Target: DUF2141 domain-containing protein from Sphingomonadales

Target sequence: MTITIAGLRNDKGVVQYCAAPRGSAFPDCEGTGVISGSVPISGQSATITLPRLANGEWAIAVFHDRNANGELDTFAGIPREGYGFSRNPGFRPRAPRFDEAVIELAGNANIDIRMRYLF

Starting binder sequence: QEEPFRIQVSENLPPIKGVRLEDGTYKFHPPGENYEDYDDIEPISEEVALETLELLREKHPNLRFYDGSGKEIKSFDEFLKKYGIKRLN

A model of the two together, with the target as the first chain:
């Protein structure tokens, strides 16, 4: 699976990602079968390559971790960093349900995620 | 024509600055240096703005609202009405 991130506001920090299989606690990036990590930013884009994902249903979450602290920074409890999800569901100040972001992986997949910013 | 507003989250935090744009979309600008790198903030829809305001109100029950002149708007419902934000449910 190759994930292309577009719409990053700048190249500061990293993109953090979470690939969650069906049955996980999406969008929580913990638990069995969840694949997570970080990738560098080039210009206003980033690429995530996950060559060893099992076939099946996955939901992908990403956020722009500008200070590279591994956390989605907030102001007054509201996300102040950019974030995005597979299938690019309607932008909301809440995470989508798994079914709103789900993709079917069968061999190779190219996924485009647009980074969106509340602030 | 832009219709500015401010939201005071608590007495100990600087206010969130905001604006209603002519097309009925909104921008929120929290305080901090992070703003200076983002000249082209994407506007959010009325629905997203309302959800964000509801989350802020839930987390901070003593929110205070001000118009562009600095006059306090006495309630959340009056703020929503003034800035054209409708509750759908």
């Amino acid at each position: 699976m190759t994930i292309t991130i577009a719409g990053l506001r700048n190249d500061k920090g990293v993109v953090q990602y979470c690939a969650a299989p069906r049955g996980s606690a999406f969008p929580d990036c913990e638990g069995t079968g969840v694949i997570s990590g970080s990738v560098p930013i080039s210009g206003q884009s980033a690429t995530i390559t996950l060559p060893r994902l099992a076939n099946g249903e996955w939901a992908i979450a990403v956020f722009h971790d500008r200070n590279a602290n591994g956390e989605l920074d907030t102001f007054a409890g509201i996300p102040r960093e950019g974030y995005g999800f597979s299938r690019n569901p309607g932008f909301r100040p809440r995470a989508p349900r798994f079914d709103e972001a789900v993709i079917e992986l069968a061999g190779n997949a190219n996924i485009d995620i647009r980074m969106r910013y509340l602030f | 024509q832009e219709e500015p507003f401010r939201i005071q989250v608590s007495e100990n935090l600087p206010p969130i600055k905001g604006v209603r744009l002519e097309d009925g979309t909104y921008k929120f600008h929290p305080p901090g240096e992070n703003y200076e790198d983002y000249d082209d903030i994407e506007p959010i829809s009325e629905e997203v703005a309302l959800e964000t305001l509801e989350l802020l109100r839930e987390k901070h029950p003593n929110l205070r609202f001000y118009d562009g002149s600095g006059k306090e708007i006495k309630s959340f419902d009056e703020f929503l009405k003034k800035y054209g934000i409708k509750r759908l449910n």

All structures and binding outcomes here are computed predictions, not laboratory measurements.

## Candidate 1

Could you say whether P30A is a favourable change for binding the target?

Prediction: Yes, favourable. In this binder loop, Ala30 rests against the target's Phe75 and Phe119, as proline did. Elsewhere, binder Val48 gains contact with target Phe91. A small nonpolar side chain seems sufficient beside these rings, and removing proline may let the loop settle differently. This candidate becomes the baseline.

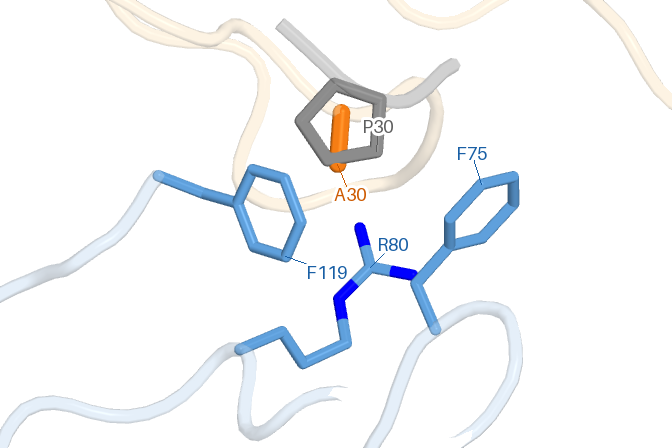
P30A near target Phe75, Arg80 and Phe119, with the old side chain gray, the new one orange and target residues blue. These views use one predicted model apiece and draw its polar contacts as dashes; the text goes by what most predictions agree on, which may be fewer bonds.

## Candidate 2

Does binding rise after L13I/N34L/E36D/V48F?

Prediction: No, it falls sharply. In the baseline, binder Leu13, Glu36 and Val48 lie against target Phe75, Arg9 and Phe91, respectively, while binder Asn34 grazes target Arg66. The candidate has no reliable placement on the target, so its contacts cannot be read. Phenylalanine may be too bulky at helix position 48, but any of the mutations could contribute. None is kept.

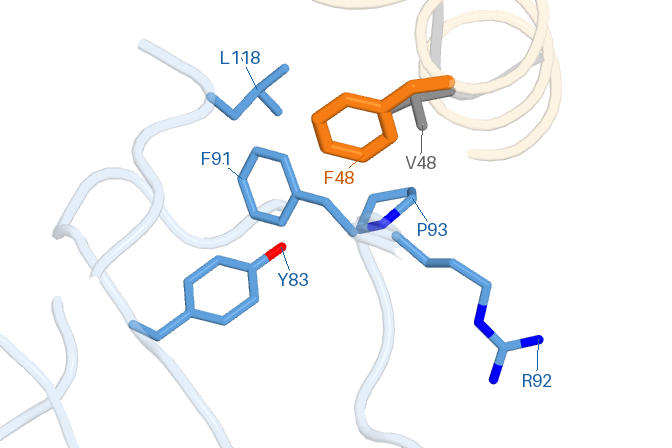
V48F with target Tyr83, Phe91, Arg92, Pro93 and Leu118.

## Candidate 3

Does the A30S/I41S/E51K/K59I variant gain or lose affinity for the target?

Prediction: It loses affinity. Binder Ser30 keeps both aromatic contacts and adds a hydrogen bond to target Arg80, but Ser41 and Ile59 make little or no contact. On the binder's helix, E51K gives up salt bridges to target Arg92 and Arg94, and the lysine meets target Phe91 as the binder shifts. Reversing a charge that complemented two arginines is a plausible cost, though it is not tested alone. The baseline stands.

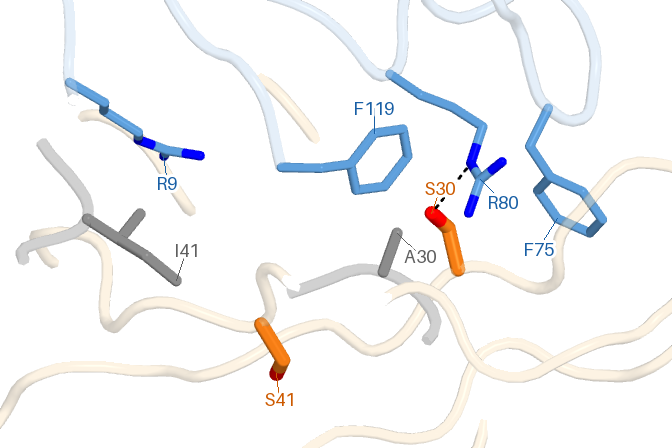
A30S and I41S with target Arg9, Phe75, Arg80 and Phe119.

## Candidate 4

How would V48T change the interaction with the target?

Prediction: It would strengthen it. The binder's Val48 lies against target Phe91. Threonine, similar in size and branching, preserves that contact and adds a hydrogen bond to the same residue's backbone. Gaining a polar interaction without extra bulk probably explains the improvement. V48T joins P30A in the baseline.

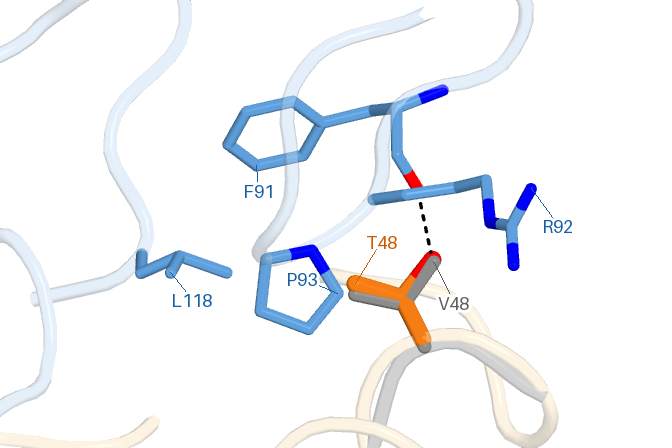
V48T with target Phe91, Arg92, Pro93 and Leu118.

## Candidate 5

Does H29E/E36A/S69K/E72R strengthen how the binder holds onto the target?

Prediction: Yes, it strengthens binding greatly. Binder Glu29, on a strand, only grazes target Phe119, as histidine did. E36A removes a hydrogen bond to target Asn10, and binder loop positions 69 and 72 have no stable contact before or after.

The gains appear nearby: binder Tyr35 now rests on target Phe119 and binder Tyr38 hydrogen-bonds to target Arg66, although binder Ala30 leaves target Phe75. The benefit may come from a reseated loop, and no single mutation can be credited. All four enter the baseline.

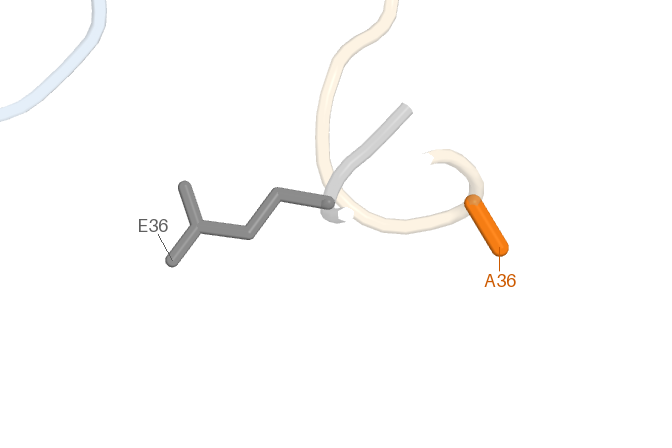
E36A, with the old binder overlaid on the new pose and no target residue close enough to draw.

## Candidate 6

Is D40I/E51L/E58L/K59L a favourable change for binding?

Prediction: No, highly unfavourable. Binder Leu51 loses glutamate's salt bridge to target Arg92 and moves against target Phe91. Binder Leu58 reaches target Pro93, Leu59 keeps the contact with target Gly77, and position 40 stays out of contact. The binder shifts, and its Glu33 loses salt bridges to target Arg66 and Arg80. The new nonpolar contacts apparently cannot replace these charge pairs. The baseline is unchanged.

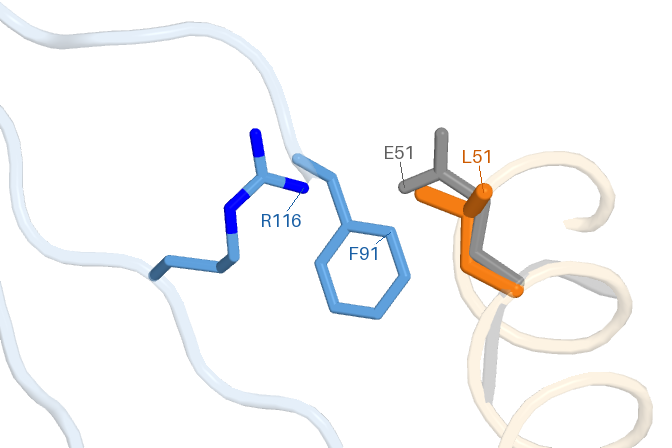
E51L with target Phe91 and Arg116, the old binder overlaid on the new pose.

## Candidate 7

Can you determine whether binding rises after E29N?

Prediction: No, it falls steeply. Either side chain at binder position 29 just brushes target Phe119, so direct contact does not explain the drop. Despite new backbone hydrogen bonds elsewhere, binder Glu33 loses both salt bridges and binder Ile16 leaves target Phe119. Glutamate may help indirectly, by positioning the following loop or complementing this arginine-rich surface. Glu29 stays.

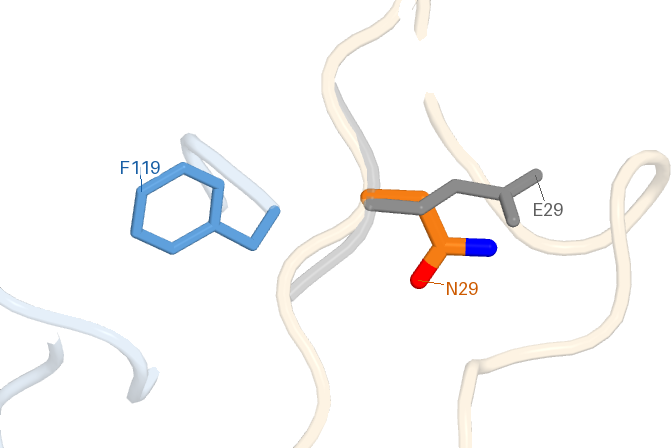
E29N beside target Phe119.

## Candidate 8

Does the F28I variant gain or lose affinity?

Prediction: It loses much of its affinity. Isoleucine at this binder strand position still touches target Phe119, as phenylalanine did. However, the binder shifts: its Ile16 and Tyr35 leave target Phe119, and its Tyr38 leaves target Arg9. The flat ring of binder Phe28 seems to organize this cluster in a way a branched side chain cannot. The mutation is dropped.

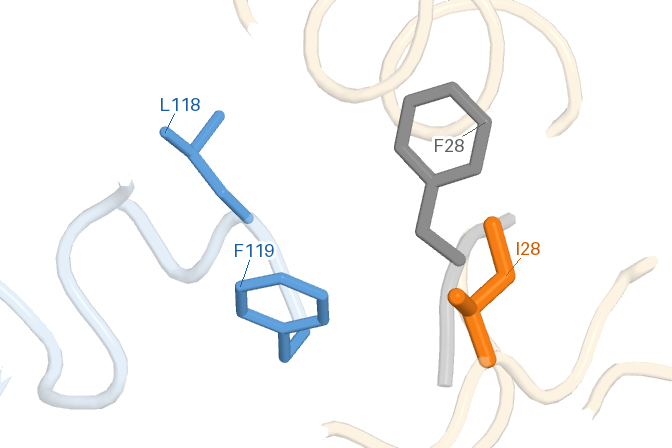
F28I with target Leu118 and Phe119.

## Candidate 9

How would Y38N change the interaction?

Prediction: It would weaken it. The binder's Tyr38 extends from a loop to lie against target Arg9 and hydrogen-bond to target Arg66. Asparagine does neither, probably because it is shorter and lacks the ring. Binder Tyr35 also loses contact with target Phe119. The baseline keeps Tyr38.

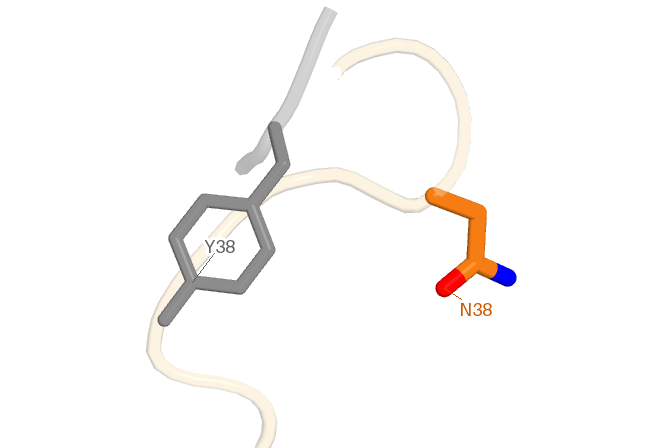
Y38N, with the old binder overlaid on the new pose and no target residue near enough to show.

## Candidate 10

Does V9T/I44V/T52V/H60R strengthen the binder's hold?

Prediction: No, binding gets much weaker. In the baseline, binder Val9 and His60 both touch target Ala76, with the histidine hydrogen-bonding to its backbone. Binder Ile44 meets target Phe91, and binder Thr52 skims target Ile78, Pro93 and Leu118. No dependable bound arrangement emerges for the candidate. Altering both partners of target Ala76 may be costly, but the cause is unresolved. The baseline stands.

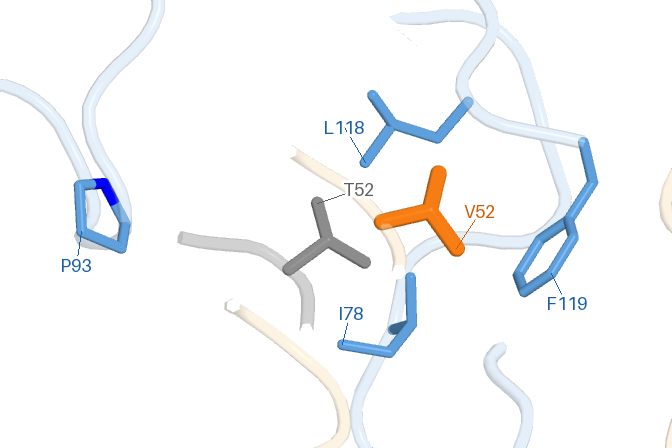
T52V with target Ile78, Pro93, Leu118 and Phe119.

## Candidate 11

Could you say whether P14L/A30Y/I41Q/P43D favours binding?

Prediction: No, it is very unfavourable. All four positions lie in binder loops. In the baseline, binder Pro14 and Ile41 graze the target, Ala30 touches target Phe119, and the backbone of Pro43 hydrogen-bonds to target Arg116. The candidate's placement is too uncertain to interpret. Tyrosine could crowd position 30, and removing two prolines could loosen the loops. None of these mutations is retained.

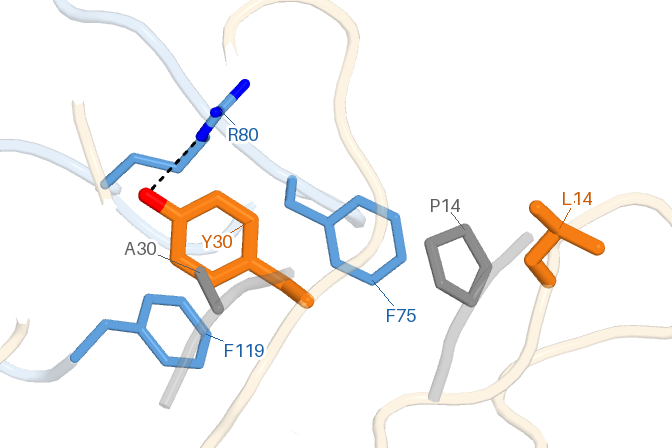
A30Y and P14L with target Phe75, Arg80 and Phe119.

## Candidate 12

Does binding rise after F28L/Y38F/E42F/E58K?

Prediction: No, it falls a long way. Binder Leu28 still meets target Phe119, but binder Ile16 and Tyr35 lose it as the pose changes. Binder Phe38, lacking a hydroxyl, holds neither target Arg9 nor Arg66. Binder Phe42 trades the salt bridge with target Arg116 for contact with target Arg9. A new hydrogen bond from binder Lys58 to the backbone of target Pro93 seemingly cannot offset these losses. The baseline is retained.

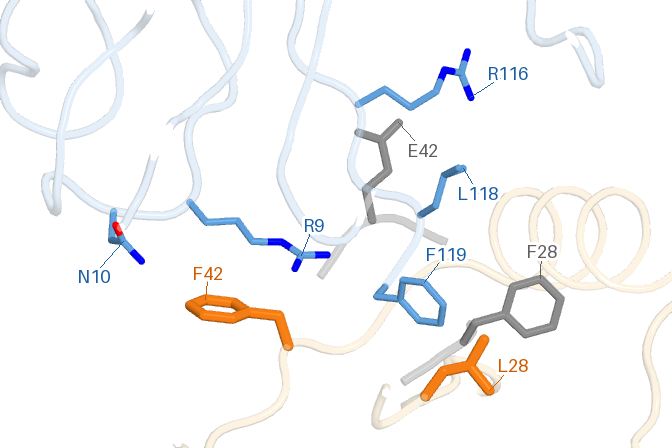
F28L and E42F with target Arg9, Asn10, Arg116, Leu118 and Phe119.

## Candidate 13

Does the A30E variant gain or lose affinity?

Prediction: It loses a great deal of affinity. Binder Glu30 forms a salt bridge with target Arg66 but gives up alanine's contact with target Phe119. Binder Tyr38 also loses its hydrogen bond to that arginine. The new charge pair appears to displace more useful interactions, so even a basic target does not welcome an acid everywhere. Ala30 stays.

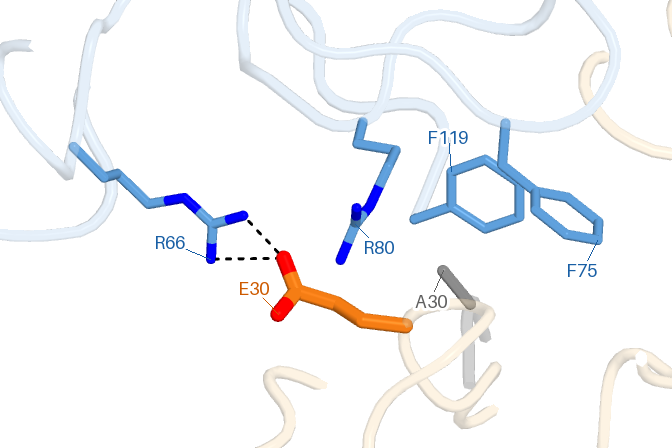
A30E with target Arg66, Phe75, Arg80 and Phe119.

## Candidate 14

How would E42R change the interaction?

Prediction: It would weaken it severely. Glu42, in a binder loop, lies along target Arg116 and forms a salt bridge with it. Arginine instead hydrogen-bonds to the backbone of target Arg9. The binder shifts, its Glu51 takes over the pairing with target Arg116, and its Glu33 loses both salt bridges. Replacing attraction with repulsion likely drives this rearrangement. The baseline keeps Glu42.

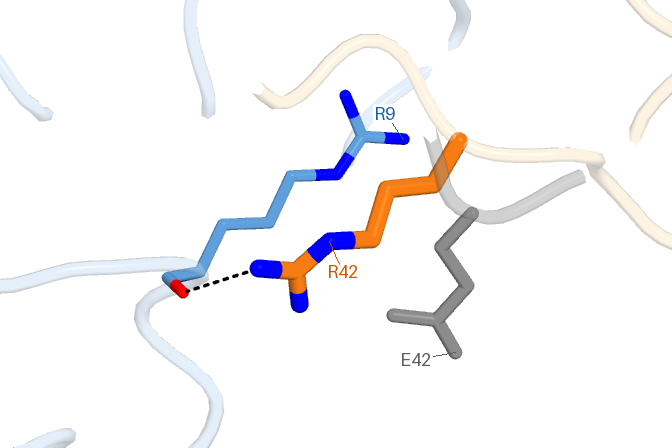
E42R near target Arg9, the old binder overlaid on the new pose.

## Candidate 15

Does D40N strengthen the binder's hold on the target?

Prediction: No, binding gets weaker. Neither side chain at this binder loop position makes lasting contact with the target, yet nearby binder Tyr38 loses both target Arg9 and Arg66. Aspartate may support the loop's shape or supply useful negative charge, though the contacts do not settle which. Asp40 remains.

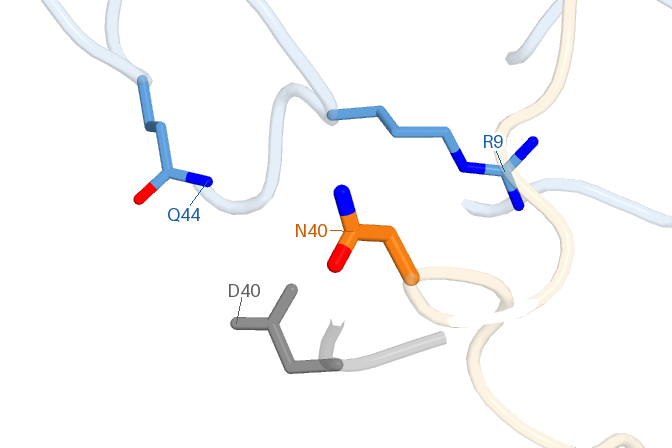
D40N with target Arg9 and Gln44.

## Candidate 16

Is E29Y/P31Q/E33A/D40N a favourable change?

Prediction: No, strongly unfavourable. Binder Tyr29 still only skims target Phe119, and Asn40 remains out of contact. Binder Gln31 loses proline's snug fit against target Phe75 and its backbone hydrogen bond to target Arg80. Binder Ala33 touches target Phe119 but cannot form salt bridges with target Arg66 and Arg80. Binder Tyr35 and Tyr38 also disengage. Removing three acids plausibly hurts, although their shares cannot be separated. The baseline stands.

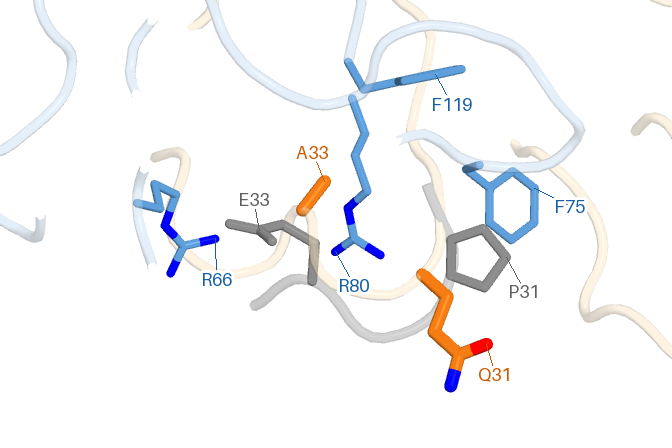
E33A and P31Q with target Arg66, Phe75, Arg80 and Phe119.

## Candidate 17

Can you determine whether binding rises after E29L/Y35F/E42A/L56Y?

Prediction: No, it falls sharply. On the binder's helix, Tyr56 keeps leucine's contact with target Ile78, reaches target Phe119 and hydrogen-bonds to the backbone of target Leu118. However, binder Phe35 leaves target Phe119, Ala42 cannot pair with target Arg116, and Leu29 remains peripheral. The binder shifts, suggesting that the added contacts belong to a poorer overall fit. None of the mutations is carried forward.

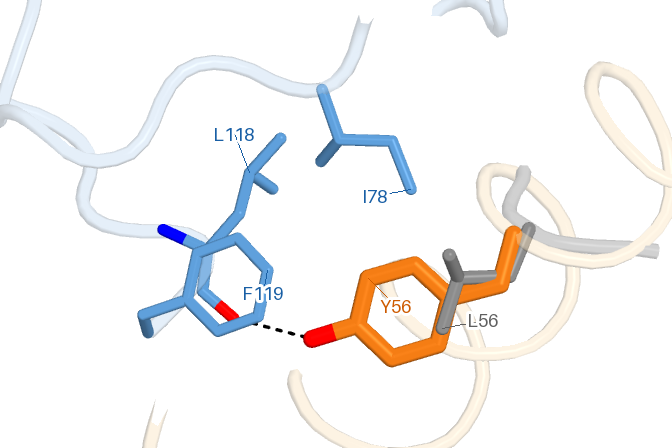
L56Y with target Ile78, Leu118 and Phe119, the old binder overlaid on the new pose.

## Candidate 18

Does the T48L variant gain or lose affinity?

Prediction: It loses affinity heavily. Binder Leu48 touches more of the target, spanning Phe91, Arg92, Pro93 and Leu118, but loses threonine's hydrogen bond to the backbone of target Phe91. Binder Glu42 and Pro43 lose contacts with target Arg116, and binder Ile44 leaves target Phe91. The extra bulk probably pushes this neighbouring loop away. Thr48 stays.

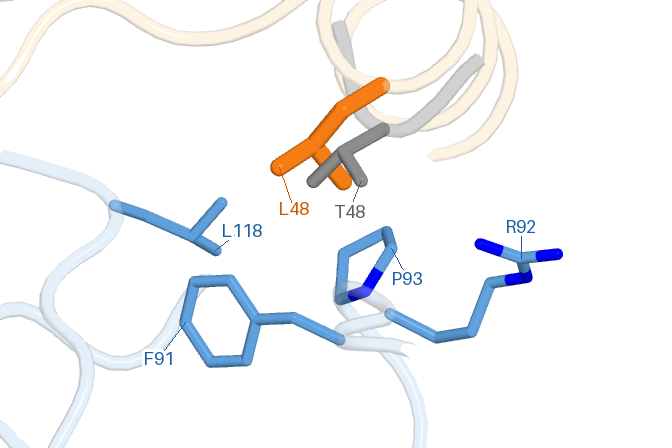
T48L with target Phe91, Arg92, Pro93 and Leu118.

## What this target wants from a binder

The best design is candidate 5, which carries H29E/P30A/E36A/V48T/S69K/E72R. Its interface is modelled with confidence, and it is predicted to bind far better than the starting binder.

Final binder sequence: QEEPFRIQVSENLPPIKGVRLEDGTYKFEAPGENYADYDDIEPISEETALETLELLREKHPNLRFYDGKGKRIKSFDEFLKKYGIKRLN

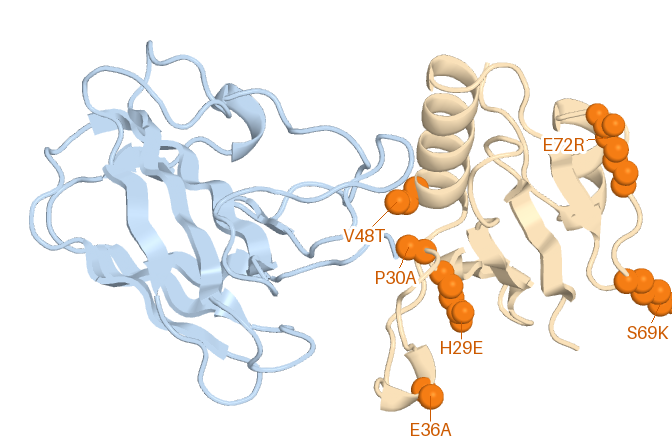
The final complex, with the target pale blue, the binder pale orange and side chains that differ from the start as orange spheres.

The predictions favour nonpolar cover for the target's exposed loop residues. Binder Leu13, Ile16 and Pro31 meet target Phe75, while binder Ile16, an aromatic Phe28, a small Ala30 and Tyr35 surround target Phe119. Binder Val9, Leu55, Leu56, Lys59 and His60 cover the target's Ala76 to Ile78 stretch, though none is tested alone. At target Phe91, binder Ile44 provides packing, and position 48 does best with threonine, which is compact and can hydrogen-bond.

They also favour well-placed partners for the target's arginines: binder Glu33 for Arg66 and Arg80, binder Glu42 for Arg116, binder Glu51 for Arg92, and binder Tyr38 for Arg9 and Arg66. Binder Glu29 and Asp40 appear to help despite little or no direct contact.

The changes to avoid, on these predictions, are neutralizing or reversing those acids, removing the rings at binder positions 28 and 38, and putting larger or charged side chains at position 30 or bulky ones at 48. An added contact seems to help only when the surrounding interactions survive.